Biochemist: Which surface of the target does this nanobody cover? The target is a FimD/PapC C-terminal domain-containing protein from unclassified Lysobacter, and both chains are numbered sequentially.
Target sequence: MRFSIQKIRAAVLILHDAAGQALPVGTRVHGPGGTDAVVGYDGEVYLESLQDHNDLRIDTPAGACRVRFDYPAHAQGIARIGPLSCAAQVSP
Starting nanobody: QVQLQESGGGLVQAGGSLRLSCAVSGSISRIYQSGWYRQAPGKQREFVASISLTGRTHYRDSVKGRFTISRDNAKNTVYLQMNSLKPEDTAVYYCNAIVLESGGRRIYDLYWGQGTQVTVSS

The predicted pose of the binder on its target:
Amino acid sequence: MRFSIQKIRAAVLILHDAAGQALPVGTRVHGPGGTDAVVGYDGEVYLESLQDHNDLRIDTPAGACRVRFDYPAHAQGIARIGPLSCAAQVSP
Amino acid sequence: QVQLQESGGGLVQAGGSLRLSCAVSGSISRIYQSGWYRQAPGKQREFVASISLTGRTHYRDSVKGRFTISRDNAKNTVYLQMNSLKPEDTAVYYCNAIVLESGGRRIYDLYWGQGTQVTVSS
């Protein structure tokens, strides 16, 4: 019998705006490799295939913003990460 | 493609019970989160309850202890058991779900049902 061992980086992120309020239900989060998800109740969003270092774009009614975070090195199963404040995109 | 259909609404006396169902149909790979919201005439739609993939639940404070959200993954159906109903629970109840469709792209989308009327008389 042979098992394929894969590192699974799945998480529920808890996303807030700059004022500390949960992002609205339905807010689009752009995940790695073209994976997309939507924010559910209480700012929670489920993502898979996360990287060790993440920088995700989020499209809110107030405009685009980003969250940056590291995936916990020793997480087992689905990690819970946050609250994370979604920072507005800054143009060079 | 993905459709949500509520049932179980109706007229009930205060203190009574109703059980709402929300059947999710279509090409479904996974449902991450389902929820119930309600809207009374002239008011904004408000959160009632949610249940996540892991079974984690949340409730609006005014319904805690009276309402219970649950689901049957084999049937892709979400339930709201409403006990000790009060006139202020009168509203149209909507379900929603965050769904990964079958068939290739790894995109979760939000879907809403059409709503079912709940009326609680004194």
């Amino acid at each position: 019998m042979r098992f394929s061992i894969q590192k699974i980086r799945a998480a529920v992120l808890i996303l807030h705006d700059a004022a500390g309020q949960a992002l609205p239900v339905g807010t689009r989060v752009h995940g790695p490799g073209g994976t997309d998800a939507v924010v559910g109740y209480d700012g929670e969003v489920y993502l898979e295939s996360l990287q060790d270092h993440n920088d995700l774009r989020i499209d809110t009614p107030a405009g685009a913003c980003r969250v940056r975070f590291d995936y916990p090195a020793h997480a087992q199963g689905i990690a819970r990460i946050g609250p994370l404040s979604c920072a507005a995109q800054v143009s060079p | 493609q993905v459709q949500l259909q509520e049932s179980g609404g109706g007229l009930v006396q205060a203190g009574g019970s109703l059980r709402l169902s929300c059947a999710v149909s279509g090409s479904i790979s996974r449902i991450y989160q389902s929820g119930w919201y309600r809207q009374a005439p002239g008011k904004q739609r408000e959160f009632v309850a949610s249940i996540s993939l892991t079974g984690r639940t949340h409730y609006r404070d005014s319904v805690k202890g009276r309402f219970t959200i649950s689901r049957d993954n084999a049937k892709n159906t979400v339930y709201l058991q409403m006990n000790s109903l009060k006139p202020e629970d009168t509203a149209v109840y909507y379900c929603n779900a965050i769904v990964l469709e079958s068939g290739g792209r790894r995109i979760y989308d939000l879907y809403w049902g059409q709503g079912t009327q709940v009326t609680v008389s004194s």

Structural biologist: It covers a patch built mostly from strands. Target residues Thr35 to Gly40 form one stretch, with Tyr41, Glu44, Tyr46 and Arg80 beside it and Val25, Asp42, Glu48 and Ile78 in loops. The patch mixes greasy side chains, acids, two arginines (Arg28 and Arg80) and exposed strand backbone. The binder's CDR3 lies along that backbone: its Tyr108 pairs backbone to backbone with target Asp36, and its Asp109 forms a salt bridge with target Arg28. CDR1 and CDR2 reach toward Tyr41, Tyr46 and Arg80. Everything here, structures and binding effects alike, is computed, not measured, so take each effect as a prediction.

Biochemist: Start with CDR2. What happens with p.Thr57Ile?

Structural biologist: Thr57 has no steady contact with the target. Predicted binding is improved, so Ile57 is carried forward. The new side chain doesn't touch the target either. Nearby, binder Leu53 now packs against target Tyr46, and Thr54 against Ile78. The greasier residue may favor a loop shape that helps its neighbors, but that is an inference.

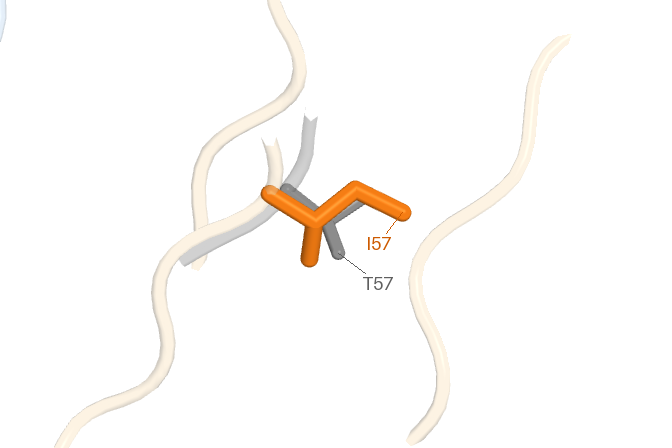
Close-up of p.Thr57Ile, with the old side chain gray and the new one orange; no target residue is close enough to be drawn. Only one of the repeated predictions is pictured each time, with dashes for its possible hydrogen bonds; the text goes by what most predictions agree on, which may be fewer bonds.

Biochemist: Next, p.Tyr32Thr + p.Tyr108Trp, one edit in CDR1 and one in CDR3?

Structural biologist: Tyr32 packs on target Tyr46. Tyr108 rests on Ala37 and Tyr46, while its backbone bonds to Arg28 and Asp36. With both edits, predicted binding is reduced, and the best design so far stays as it was. Both new residues keep those contacts, but binder Leu110 loses Val25. Thr is much smaller than Tyr and Trp is bulkier, so either swap could disturb the fit; the pair can't be separated.

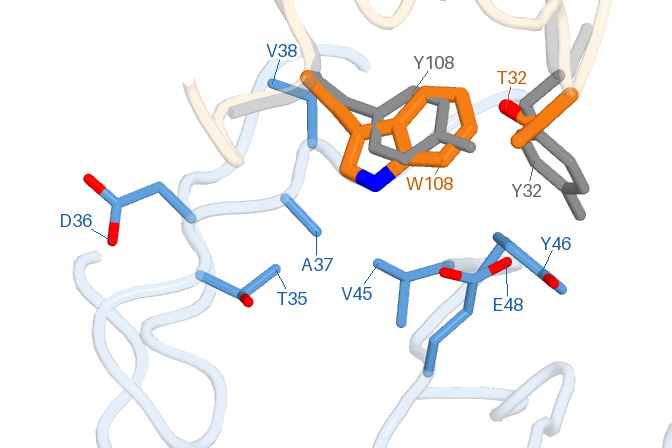
Close-up of p.Tyr32Thr + p.Tyr108Trp, with target residues including Asp36, Ala37, Val38 and Tyr46.

Biochemist: And p.Thr54Val + p.Tyr108Leu?

Structural biologist: Thr54 sits on target Ile78, and Tyr108 has the contacts I just described. Predicted binding is greatly reduced, so neither edit is kept. Val54 has no steady contact, and Leu108 keeps Asp36, Ala37 and Tyr46 but loses the backbone bond to Arg28. Binder Arg30 also loses a hydrogen bond to Tyr46. The lost polar contacts probably contribute, though the share of each edit is unknown.

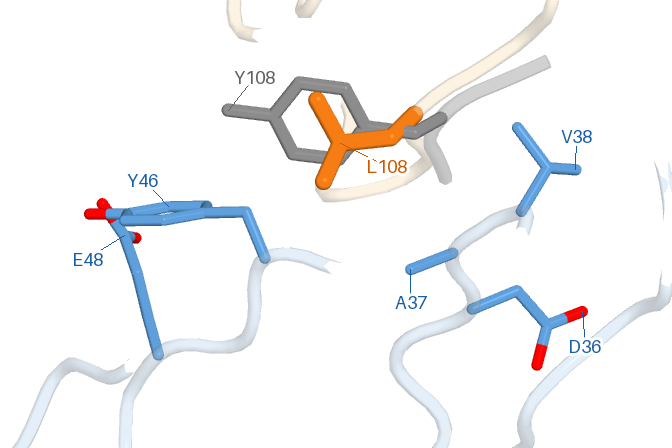
Close-up of p.Tyr108Leu, with target residues Asp36, Ala37, Val38, Tyr46 and Glu48.

Biochemist: What about p.Tyr32Leu by itself?

Structural biologist: Here Tyr32, still packed on target Tyr46, gives way to a greasy side chain without a ring. Predicted binding is reduced, and Tyr32 stays. Yet Leu32 still packs on Tyr46, and binder Gln33, Ser50 and Leu53 even pick up contacts with Tyr41 and Ile78. The contacts don't explain the drop.

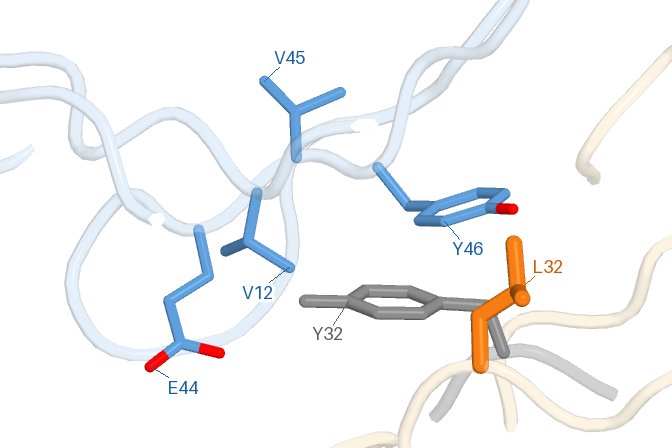
Close-up of p.Tyr32Leu, with target residues Val12, Glu44, Val45 and Tyr46.

Biochemist: Back to CDR3, with p.Glu101Leu + p.Tyr108Gln?

Structural biologist: Glu101 has no steady target contact, while Tyr108 packs on Ala37 and Tyr46 and bonds through its backbone to Arg28 and Asp36. Predicted binding is improved, and both edits join the best design so far. Leu101 still touches nothing steadily. Gln108 keeps both backbone bonds and the packing on Ala37, and its side chain now also hydrogen-bonds to the backbone of Val38 and Tyr46. A polar amide plausibly suits exposed strand backbone, but these edits came together, so Gln108 can't claim all the credit.

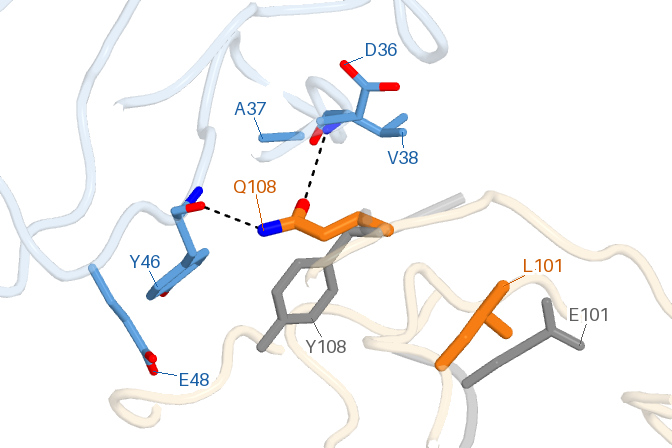
Close-up of p.Glu101Leu + p.Tyr108Gln, with target residues Asp36, Ala37, Val38, Tyr46 and Glu48.

Biochemist: Then p.His58Arg + p.Arg106Pro?

Structural biologist: His58 packs on target Tyr41 and Asp42. Arg106 packs on Thr35, pairs with the backbone of Asp36 and forms a salt bridge with Glu48. Predicted binding is reduced, so both original residues remain. Arg58 gains a salt bridge with Asp42 but comes near the like-charged Arg80, while Pro106 gives up the one with Glu48. Charge offers plausible costs at both positions, and this design can't say which matters.

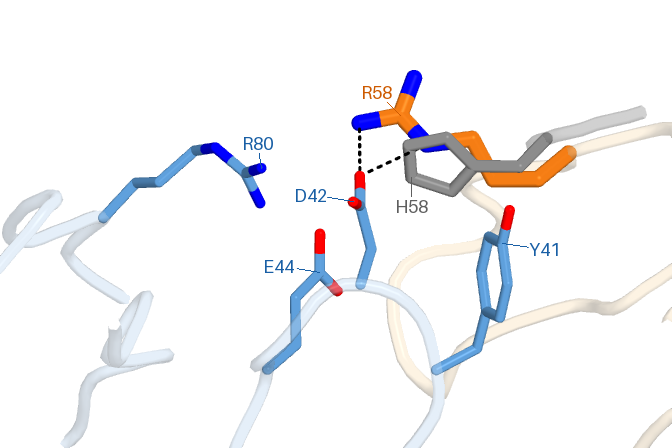
Close-up of p.His58Arg, with target residues Tyr41, Asp42, Glu44 and Arg80.

Biochemist: How does p.Ile98Ala + p.Gln108Ala fare?

Structural biologist: Ile98 packs on target Val38, and Gln108 brings its side-chain bonds to the backbone of Val38 and Tyr46. Predicted binding is greatly reduced, and the edits are dropped. Ala98 hardly reaches Val38. Ala108 keeps its own backbone bonds and Ala37, but the side-chain hydrogen bonds are gone. Losing greasy bulk at one position and a polar group at the other is a likely reason, with the two effects inseparable.

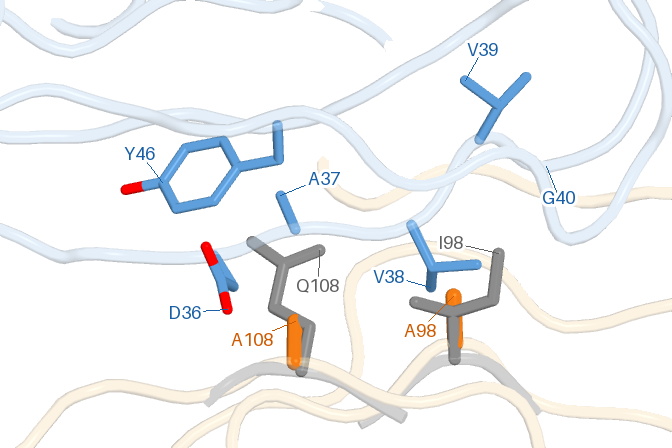
Close-up of p.Ile98Ala + p.Gln108Ala, with target residues including Asp36, Ala37, Val38 and Tyr46.

Biochemist: Now CDR2 again: p.Ser52Asp + p.Arg56Lys?

Structural biologist: Ser52 only grazes target Glu44 and Tyr46. Arg56 forms a salt bridge with Glu44 and packs on Arg80 despite the matching charge. Predicted binding is unchanged, so the best design so far stands. Asp52 gains a salt bridge with Arg80 but sits near the like-charged Glu44; Lys56 still packs on Arg80 but loses Glu44. The gains and costs may simply cancel.

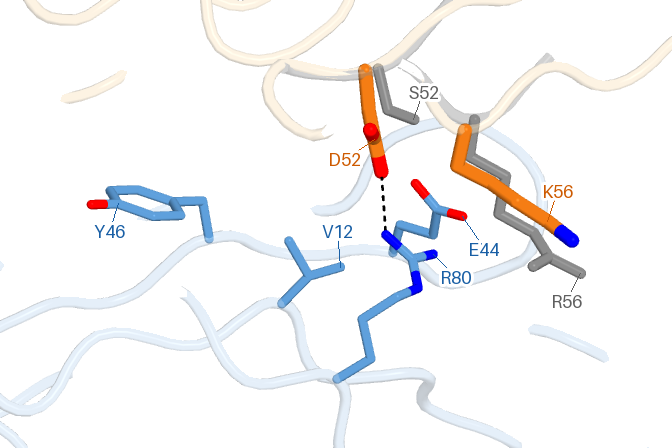
Close-up of p.Ser52Asp + p.Arg56Lys, with target residues Val12, Glu44, Tyr46 and Arg80.

Biochemist: And a small trim in CDR3, p.Ile107Val?

Structural biologist: Ile107 makes only marginal contact with target Asp36. Predicted binding is about the same, and Ile107 is retained. Val107 makes the same marginal contact. Two similar greasy residues at a spot that does little would be expected to behave alike.

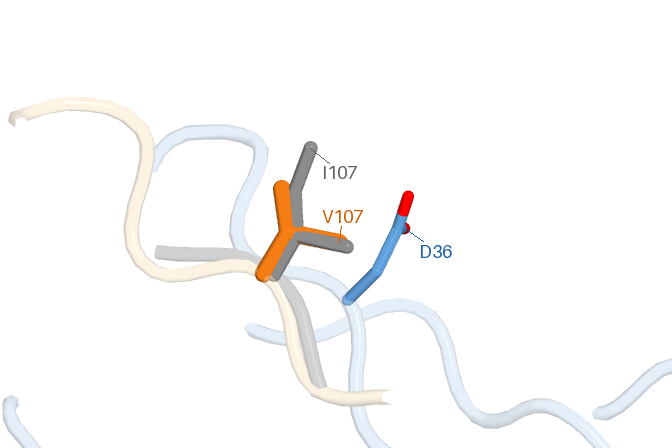
Close-up of p.Ile107Val, with target residue Asp36.

Biochemist: Next is p.Tyr32Leu + p.Ser52Asn. Leu32 has appeared before, but in a different background.

Structural biologist: Yes, before Leu101 and Gln108 were in place. Tyr32 now packs on target Tyr46 and hydrogen-bonds to Glu48, while Ser52 still only grazes Glu44 and Tyr46. Predicted binding is improved, and both edits are carried forward. Leu32 keeps Tyr46 but gives up Glu48, and Asn52 gains a hydrogen bond to Glu44. An uncharged polar group next to an acid is a plausible source of the gain. Still, Leu32 arrived with Asn52 and in a changed background, so neither gets sole credit.

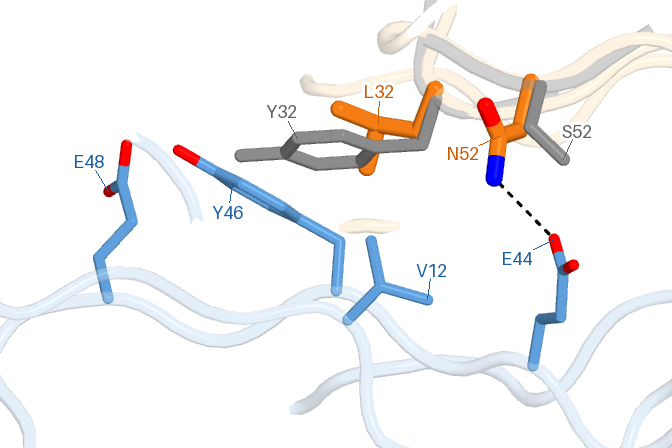
Close-up of p.Tyr32Leu + p.Ser52Asn, with target residues Val12, Glu44, Tyr46 and Glu48.

Biochemist: What does p.Arg106Gly do to the salt bridge with target Glu48?

Structural biologist: That bridge is the contact Arg106 makes in the best design so far, and Gly has no side chain to replace it. Predicted binding is unchanged, so Arg106 stays. Gly106 instead pairs backbone to backbone with Asp36. That bond may make up for the lost charge pair, which doesn't look essential here.

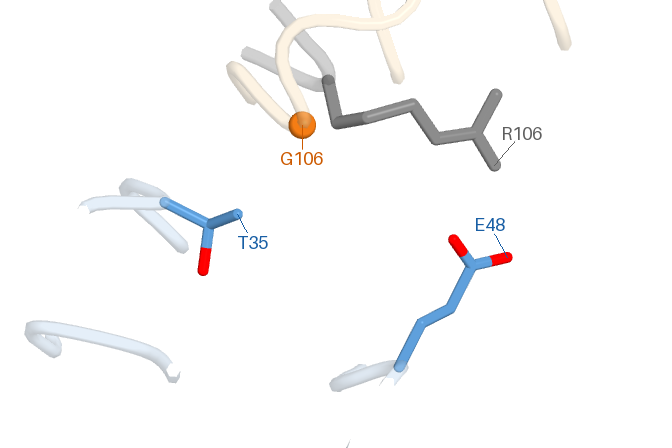
Close-up of p.Arg106Gly, with target residues Thr35 and Glu48.

Biochemist: Take p.His58Arg on its own, then.

Structural biologist: His58 packs on target Tyr41 and Asp42 and hydrogen-bonds to Asp42. Predicted binding is reduced, and His58 is kept. Arg58 does form a salt bridge with Asp42, but it loses Tyr41, while binder Thr54 comes off Ile78 and Arg56 off Arg80. The longer, charged side chain may unsettle its neighbors by more than the salt bridge returns.

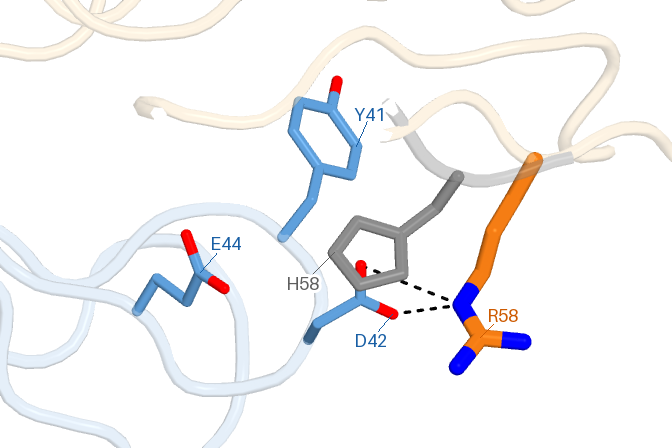
Close-up of p.His58Arg, with target residues Tyr41, Asp42 and Glu44.

Biochemist: How about p.Leu53Ile + p.Arg106Asn?

Structural biologist: Leu53 packs on target Tyr46 and Ile78, and Arg106 holds Glu48. Predicted binding is about the same, so the best design so far doesn't change. Ile53 keeps both of its partners. Asn106 packs on Thr35 and pairs with the backbone of Asp36, while binder Arg30 takes over the salt bridge with Glu48. Leu and Ile are alike in size and greasiness, and the Glu48 contact is replaced, so an even result is reasonable.

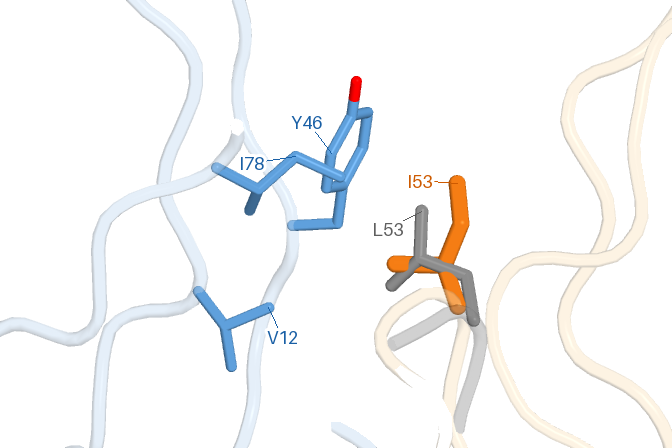
Close-up of p.Leu53Ile, with target residues Val12, Tyr46 and Ile78.

Biochemist: And p.Thr54Tyr + p.Ile98Leu?

Structural biologist: Thr54 packs on target Ile78, and Ile98 on Val38. Predicted binding is reduced, and neither edit is kept. Tyr54 swaps Ile78 for Val12 and Arg80, while Leu98 stays on Val38. Elsewhere, Gln108 loses its backbone bonds to Arg28 and Asp36, and Leu110 loses Val25. The bulk of Tyr54 could be shifting the binder, but Leu98 may share the blame.

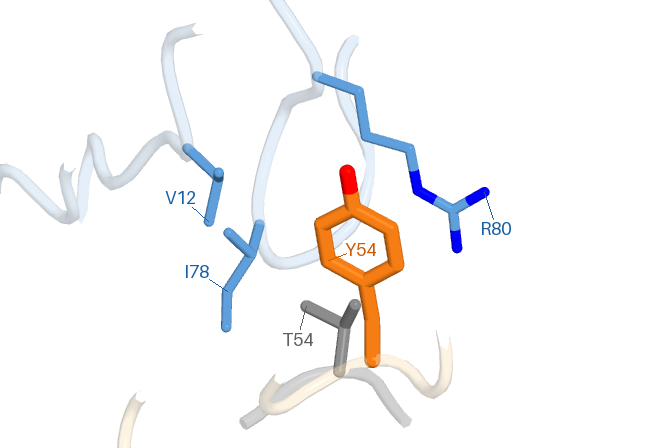
Close-up of p.Thr54Tyr, with target residues Val12, Ile78 and Arg80.

Biochemist: What if CDR1 regains a ring, with p.Leu32Phe?

Structural biologist: Leu32 packs on target Tyr46. Predicted binding is unchanged, so Leu32 remains. Phe32 spreads over Val12, Glu44, Val45 and Tyr46, and binder Arg30 gains Tyr46 and Glu48, though Ser50 loses Tyr41. More contact brings no predicted benefit; it seems that either greasy side chain can serve here.

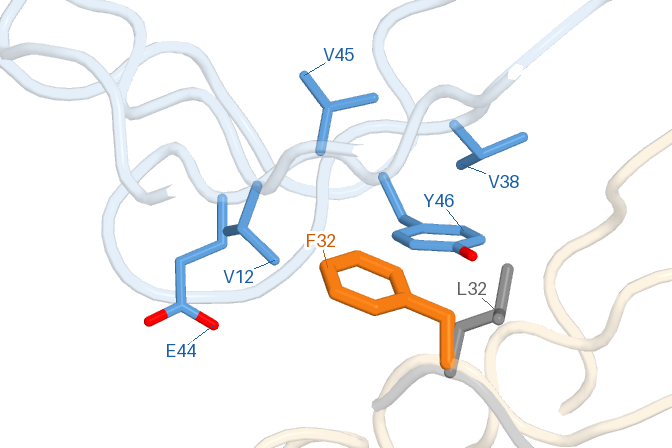
Close-up of p.Leu32Phe, with target residues Val12, Val38, Glu44, Val45 and Tyr46.

Biochemist: Then p.Ser50Pro + p.Ile98Val?

Structural biologist: Ser50 packs on target Tyr41, and Ile98 on Val38. Predicted binding is greatly reduced, and both original residues stay. Oddly, Pro50 and Val98 keep those same partners. Around them, binder Gln33 exchanges its bond to the Glu44 side chain for one to the backbone, and Thr54 loses Ile78. Pro is rigid and Val is smaller than Ile, so either could contribute.

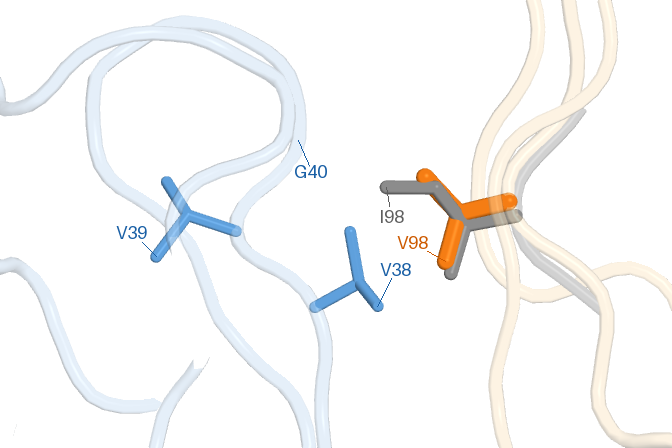
Close-up of p.Ile98Val, with target residues Val38, Val39 and Gly40.

Biochemist: And p.Ser50Leu alone?

Structural biologist: It replaces the same small residue, packed on target Tyr41, with a large greasy one. Predicted binding is greatly reduced, so Ser50 stays. Leu50 still packs on Tyr41, but Gln33 loses its bond to Glu44, Thr54 loses Ile78 and His58 loses Asp42. The likely reason is size: the extra bulk appears to push neighboring contacts away.

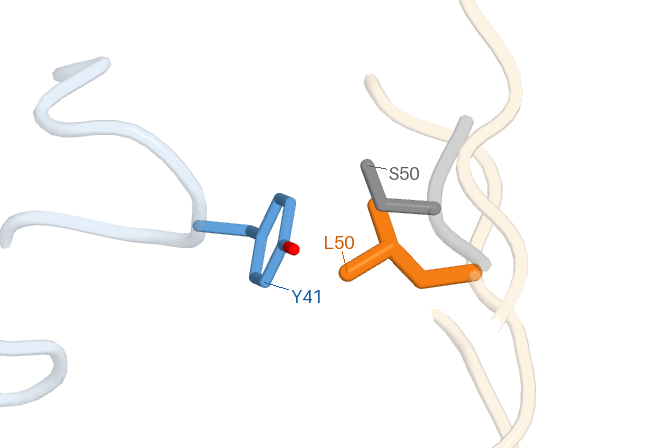
Close-up of p.Ser50Leu, with target residue Tyr41.

Biochemist: What about p.Asn52Arg + p.Arg56Gln?

Structural biologist: Asn52 hydrogen-bonds to target Glu44, and Arg56 packs on Arg80. Predicted binding is greatly reduced, and the edits are rejected. Arg52 forms salt bridges with both Asp42 and Glu44, yet Gln56 hardly touches the target, Thr54 loses Ile78 and His58 loses Tyr41. The new charge pairs apparently don't repay the disturbance around them, though the two edits can't be told apart.

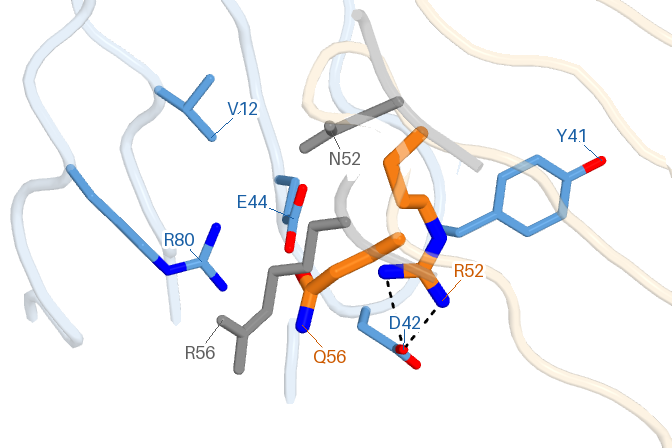
Close-up of p.Asn52Arg + p.Arg56Gln, with target residues Val12, Tyr41, Asp42, Glu44 and Arg80.

Biochemist: So where does that leave the best design?

Structural biologist: It is the one carrying p.Tyr32Leu + p.Ser52Asn + p.Thr57Ile + p.Glu101Leu + p.Tyr108Gln. Its predicted binding is greatly improved over the starting nanobody, and the modelled interface is a confident one. Whether it really binds is unknown.
Final nanobody: QVQLQESGGGLVQAGGSLRLSCAVSGSISRILQSGWYRQAPGKQREFVASINLTGRIHYRDSVKGRFTISRDNAKNTVYLQMNSLKPEDTAVYYCNAIVLLSGGRRIQDLYWGQGTQVTVSS

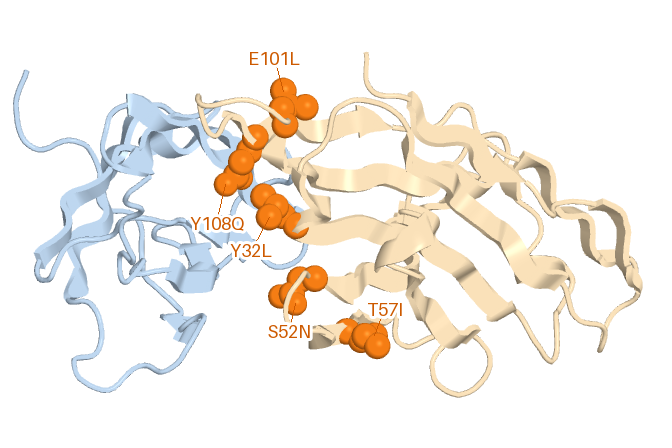
The whole final complex, with the target pale blue, the binder pale orange and the side chains that differ from the start shown as orange spheres.

Biochemist: What does this target want from a binder, then?

Structural biologist: In CDR3, the predictions favor a residue at 108 that pairs with the strand backbone at target Asp36 and also offers a polar side chain. Gln does both, while Trp, Leu and Ala all appear in weaker designs, each alongside another edit. Position 98 favors Ile against Val38; Ala, Leu and Val all come with losses, again never alone. Asp109 on Arg28 and Leu110 on Val25 look useful but are never varied.

Biochemist: And CDR1 and CDR2?

Structural biologist: Position 50 should stay small beneath Tyr41: Leu alone is predicted to be very costly, and Pro fares no better in its pair. Position 52 favors Asn, an uncharged partner for Glu44. His58 suits Tyr41 and Asp42 better than Arg does, in both designs that test it. Thr54 on Ile78 is best left alone, though its edits were always paired. At 32, Leu and Phe are equivalent in the final background, but Leu was worse in an earlier one, so context matters.

Biochemist: Where is there freedom, and what should a designer avoid?

Structural biologist: Position 107 accepts Val, and 53 seems to accept Ile. Position 106 tolerates Gly, and apparently Asn, so its salt bridge with Glu48 looks dispensable. Ile57 helps without touching the target, a reminder that not every useful edit is a contact. Above all, the predictions advise against adding bulk at 50 or chasing the acids Asp42 and Glu44 with arginine at 52 or 58. On this surface, a new salt bridge is a poor trade if the neighboring contacts come loose.